Side-chain substitutions in a minibinder against CyaY

The site on the iron donor protein CyaY from Rhodospirillales posed a mixed chemical problem. A proline, a leucine and a tryptophan lay among asparagines, histidines and arginines, so a binder had to cover nonpolar surface while compensating the polar groups it shielded from water.

Target sequence: MAQDDTDFRNRAEHCLAFWLDVFEESEGFDELELIDGVLQAETEDGRTFVLNRHNPLRQVWLSSPVSGAHHYAFDGERDGWFSTRGGEAMTARLVADLAAVGIEVGENV

Starting binder, 66 residues: NNYDRGSSPEDAERIRRLLLEMEEIVERYGSEELREVLEMIKKSPGLTVLEAEQSRELILDEAENQ

Predicted complex (target, then binder):
Amino acid sequence: MAQDDTDFRNRAEHCLAFWLDVFEESEGFDELELIDGVLQAETEDGRTFVLNRHNPLRQVWLSSPVSGAHHYAFDGERDGWFSTRGGEAMTARLVADLAAVGIEVGENV
Amino acid sequence: NNYDRGSSPEDAERIRRLLLEMEEIVERYGSEELREVLEMIKKSPGLTVLEAEQSRELILDEAENQ
Repeated sequence: MAQDDTDFRNRAEHCLAFWLDVFEESEGFDELELIDGVLQAETEDGRTFVLNRHNPLRQVWLSSPVSGAHHYAFDGERDGWFSTRGGEAMTARLVADLAAVGIEVGENV
Repeated sequence: NNYDRGSSPEDAERIRRLLLEMEEIVERYGSEELREVLEMIKKSPGLTVLEAEQSRELILDEAENQ
């Protein structure tokens, strides 16, 4: 349905913009950009996080230099993004992986 | 022939080949559930090269874990 696709795109764009702001505030990245639904963030030591909109499956995908690939679907009842493989929250995974590379983010994530 | 599934003829051909690869994987190794996933990918309007590449990796990984 076109409305469901529109709802997904809006939620995914909001998610990517949110993490862009968080990453900007952290000051932990040498390169940081959000272009065409792809948020790419590179640490000073060359490790790269990618968080992107994946339209075909209505998901947001994370490529983490710490933990690898993760696929998230939106859960309207919990108002958040959760792994399709076990239900871990995107926020929990990202906070942990950022900490593992020495980047602390705010408690409001 | 130019394909409408990308920003350039090269992108369109890359996407077409990736879809064919995914079709072969699902046909040979897939399940009914994985076929449904592939059909969703094939129906996606404006499929990009990145999305097609990611989808192929997903299809391959899921086929291996069955």

The binder's second helix and the following loop lay against target P56 and L57, on a short helical segment. Its third helix ran across target N52, H54, N55 and W61 and reached the loop residue R85. All structures and effects on binding described here were computed predictions, and none was measured. Each variant was built from and compared with the best design so far, called the reference.

1. L47R, in the binder loop, was predicted to be very harmful. The leucine had rested against target P56, and with arginine the complex could not be modelled with confidence. A charged group was probably a poor replacement for a compact hydrocarbon beside the proline ring.

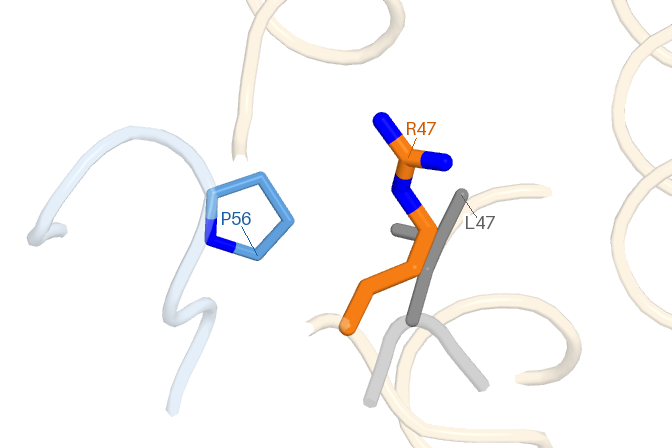
Binder L47R beside target P56, with the old side chain gray, the new one orange and target residues blue. In every panel, a dashed line is a polar contact in that particular model; the text goes by what most predictions agree on, which may be fewer bonds.

2. L47E with E62S ranked lower than the reference and gave no reliable binding geometry. The pair removed both the leucine on target P56 and the third-helix carboxylate that formed a salt bridge with target R85. Either loss could have been responsible.

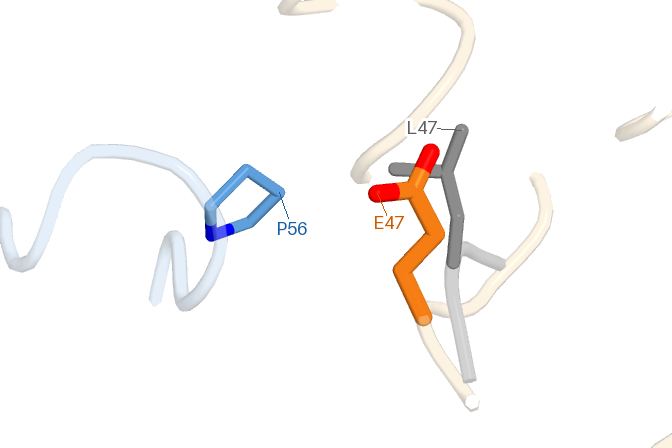
Binder L47E next to target P56.

3. The predicted effect of L47Y with Q54E was negative, and the binder's placement became uncertain. Binder Q54, in the third helix, had hydrogen-bonded to target N52 and lain against W61. Glutamate keeps that shape but cannot donate a hydrogen bond, while tyrosine needs more room than leucine beside target P56. Their effects could not be separated.

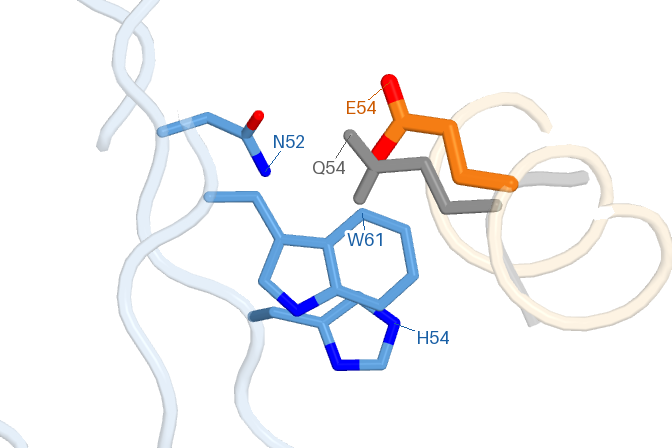
Binder Q54E, overlaid on the earlier design's pose, with target N52, H54 and W61.

4. With I41F, in the second helix, the modelled interface deteriorated. Isoleucine had touched target P56. The phenyl ring reached both P56 and L57, but binder M40 lost its own contact with that leucine. The larger residue seemed to compete with a neighbour for the same small patch.

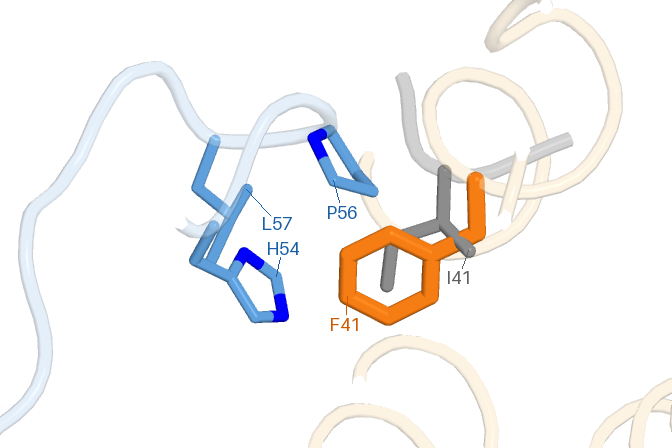
Binder I41F with target H54, P56 and L57.

5. S44E with E51L ranked far lower, leaving no dependable model of the complex. Binder S44, in the loop, had simply touched target P56. Binder E51, in the third helix, had contacted target H54, N55 and P56 and hydrogen-bonded to both the backbone and side chain of N55. A leucine side chain can make neither bond, which suggested a cause, although this pair alone could not establish it.

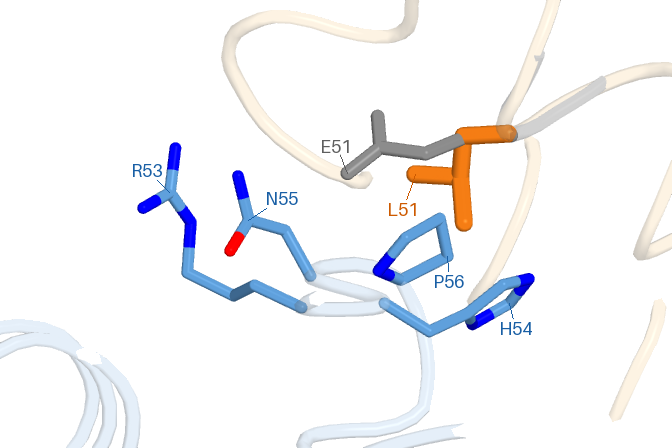
Binder E51L, overlaid on the earlier design's pose, with target R53, H54, N55 and P56.

6. L58Y, in the third helix, was predicted to be harmless but no better, and was not kept. Leucine had covered part of target W61, and tyrosine extended the contact to target L57 and H71. There was apparently room for a ring, though touching more residues brought no advantage.

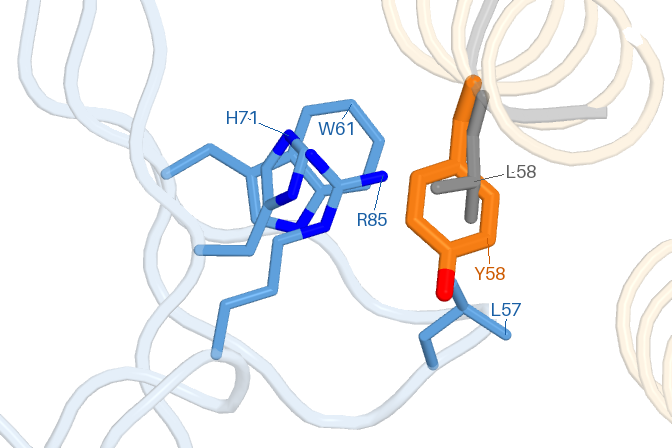
Binder L58Y among target L57, W61, H71 and R85.

7. S44E alone was predicted to be helpful, and this variant became the reference. Glutamate preserved the serine's contact with target P56, added one with N55 and formed a salt bridge with target R58. Its length and charge probably let it use an arginine that serine could not reach. The result also pointed to E51L as the damaging part of variant 5.

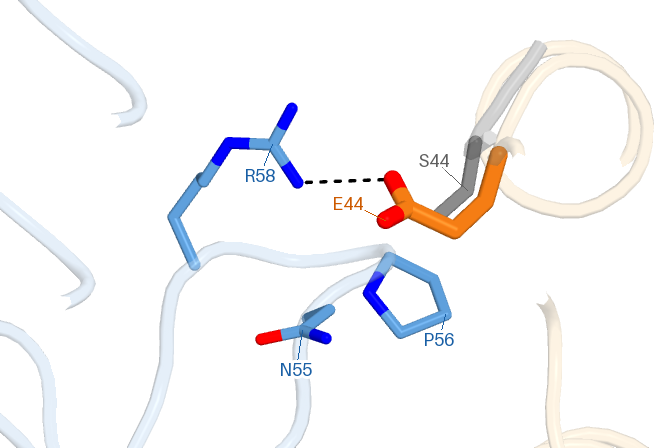
Binder S44E with target N55, P56 and R58.

8. E51D had a strongly negative predicted effect. The glutamate had made two hydrogen bonds to target N55, whereas the aspartate variant could not be placed reliably. Since the charge was unchanged, the likely problem was the position of the carboxylate on a chain one methylene shorter.

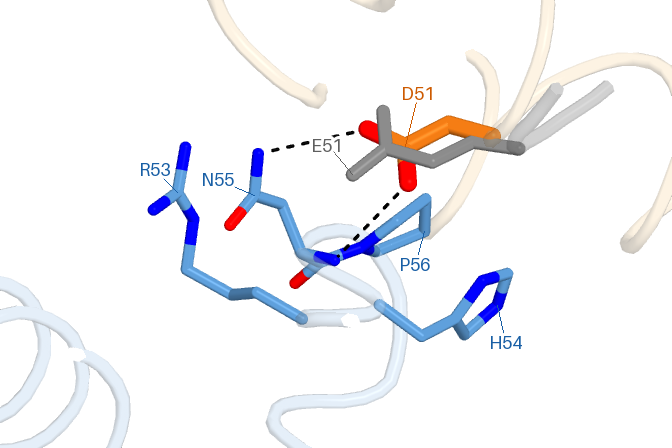
Binder E51D beside target R53, H54, N55 and P56.

9. M40K with E51N ranked higher, and both substitutions were carried forward. In the second helix, lysine only grazed target P56 and L57, where methionine had sat firmly against the leucine. Binder N51 gave up the bond to the target N55 side chain but bonded to the backbone of both R53 and N55, staying against H54 and P56. Nearby, binder S55 gained a hydrogen bond to target H54, while binder Q54 exchanged its bond to that histidine for a packing contact. Unlike the similarly sized aspartate, asparagine both donates and accepts hydrogen bonds, which may explain its fit to the backbone. Neither substitution was tested alone, however.

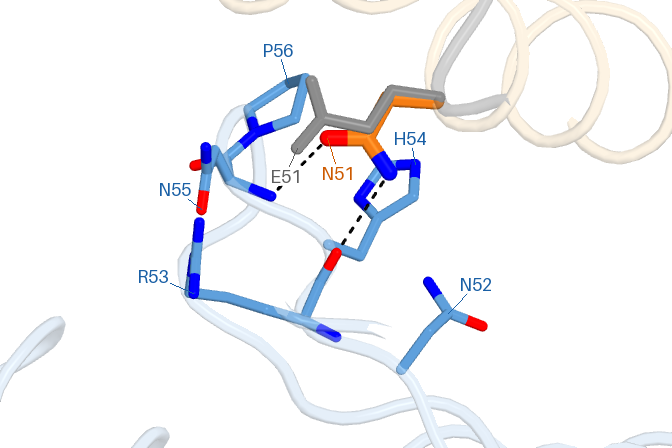
Binder E51N along the target stretch from N52 to P56.

10. The modelled interface deteriorated sharply with N51T. Threonine retained only the contact with target H54, losing both backbone hydrogen bonds. The binder shifted, and its E44 lost the salt bridge to target R58. A short, branched side chain with one hydroxyl presumably could not span the two backbone sites as the amide had.

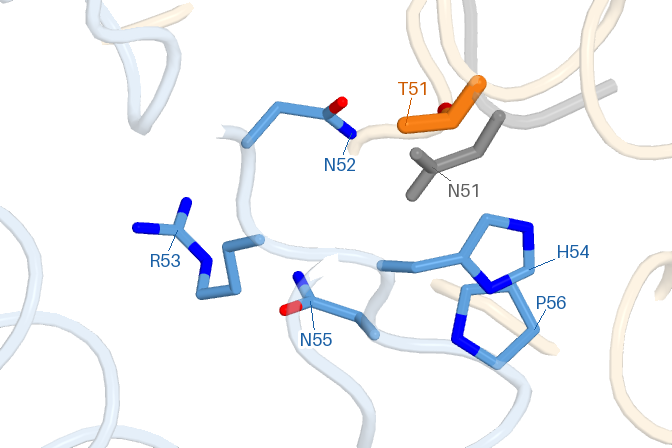
Binder N51T with target residues N52 through P56.

11. N51E with Q54W ranked far below the reference. Glutamate recovered its two bonds to target N55 but lacked the one to the R53 backbone. Tryptophan lay against target N52 and W61 without the glutamine's hydrogen bond to N52. Binder L50 also lost contact with that asparagine, although binder K40 settled against target L57. Both substitutions disturbed the polar network, so both may have contributed.

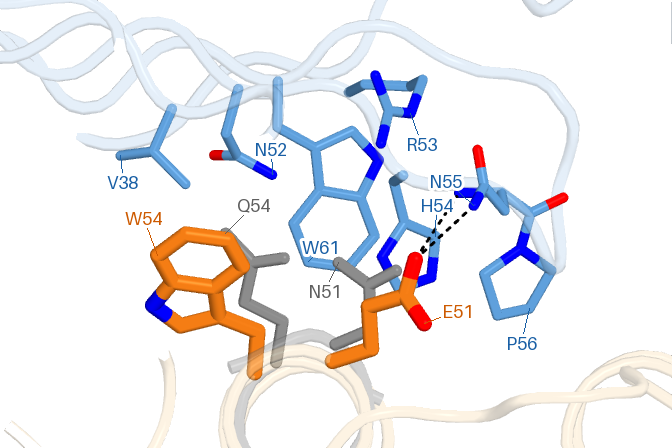
Binder N51E and Q54W with target V38, N52 through P56, and W61.

12. Q54F on its own was predicted to be very harmful, and no trustworthy arrangement of the two chains emerged. Glutamine had bonded to target N52 while fitting against H54 and W61. Those aromatic neighbours might seem to invite a phenyl ring, but its bulk and lack of polar groups probably outweighed any packing it offered.

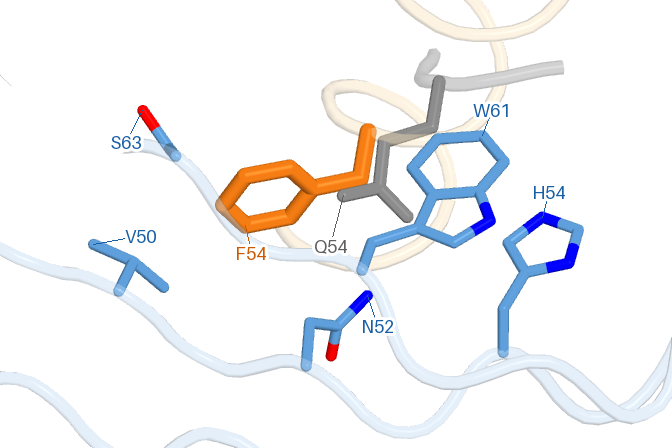
Binder Q54F among target V50, N52, H54, W61 and S63.

13. V37L, in the second helix, left the ranking essentially unchanged and was not retained. Leucine made fuller contact with target L57, which valine had only brushed, but binder I41 lost its contact with target P56. The gain and loss may have cancelled.

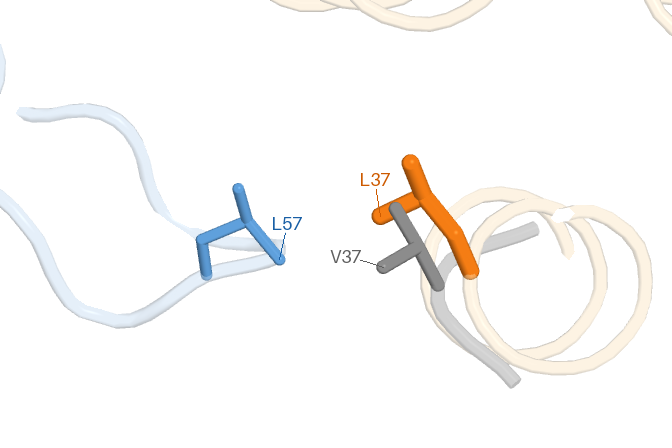
Binder V37L beside target L57.

14. For L58K, the predicted effect was strongly negative. Lysine still lay against target W61 and also reached L57, while binder Q54 lost its packing against target H54. These small changes hardly explained so large a drop. A positive charge on a nonpolar patch, near target R85, may have been the real cost.

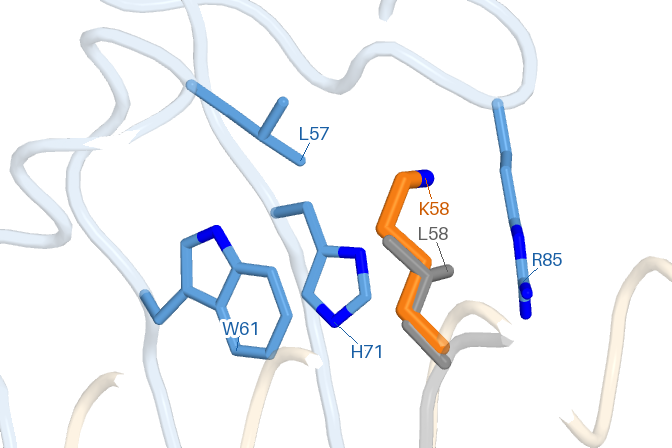
Binder L58K with target L57, W61, H71 and R85.

15. I41V improved the modelled interface and was carried forward. Valine, one carbon smaller, kept the contact with target P56, and binder Q54 went from packing against target H54 to hydrogen-bonding with it. Taken with the lower rank of phenylalanine here, this suggested that less bulk let the helices seat more favorably.

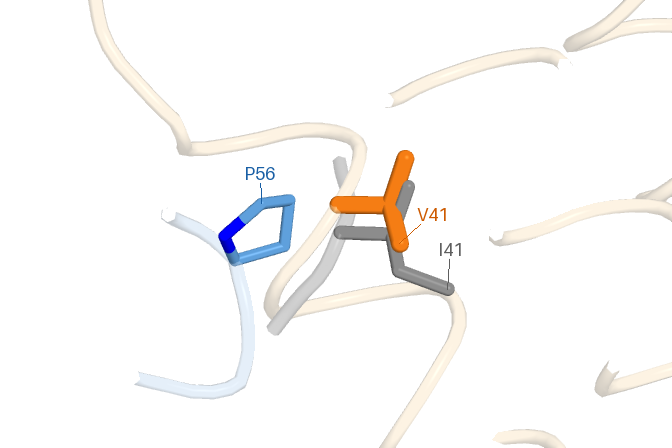
Binder I41V next to target P56.

16. E44I ranked far lower, with the binder's position on the target poorly defined. Glutamate had lain along target N55 and P56 and paired with R58. Isoleucine offered hydrocarbon for the proline but nothing for the arginine, supporting the idea that the salt bridge mattered.

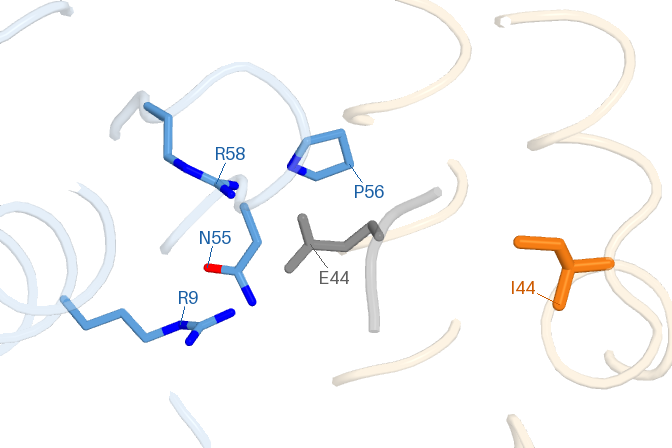
Binder E44I, overlaid on the earlier design's pose, with target R9, N55, P56 and R58.

17. N51L with D61E was predicted to be very harmful. In the third helix, E61 formed a salt bridge with target R85, which the aspartate had scarcely reached. Leucine touched only target H54 and made neither backbone bond, and binder E44 traded its salt bridge with target R58 for a hydrogen bond to N55. The resemblance to N51T made the leucine the likelier cause, though D61E was never tested separately.

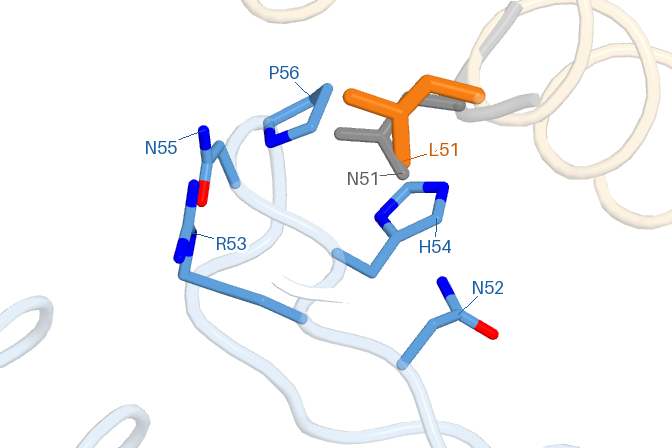
Binder N51L with target N52, R53, H54, N55 and P56.

The best design was variant 15, carrying M40K, I41V, S44E and E51N. It ranked far higher than the start, and its interface was predicted with confidence.

Final sequence: NNYDRGSSPEDAERIRRLLLEMEEIVERYGSEELREVLEKVKKEPGLTVLNAEQSRELILDEAENQ

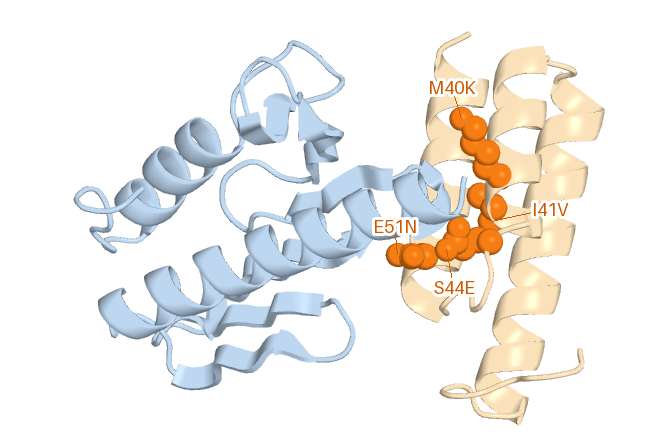
The final complex, with the target pale blue, the binder pale orange and side chains that differ from the start as orange spheres.

For this target, the predictions favored a polar centre built on two binder amides: N51 bonding to the backbone of target R53 and N55, and Q54 bonding to target N52 and H54, with binder S55 also engaging the histidine. Acidic residues flanked this centre, binder E44 pairing with target R58 and binder E62 with target R85, although only the first was tested in isolation.

The favored nonpolar contacts were modest in size: valine at binder position 41 against target P56, and leucine or tyrosine at 58 against target W61. Binder L50 covered target V38 and N52 but was never varied. Leucine also remained the safest choice at binder position 47, since every variant replacing it ranked lower, even though it was not among the final contacts. On the binder, the predictions argued against large rings at 41 and 54, a hydrophobic replacement for E44, positive charge at 47 or 58, and aspartate, threonine or leucine at 51.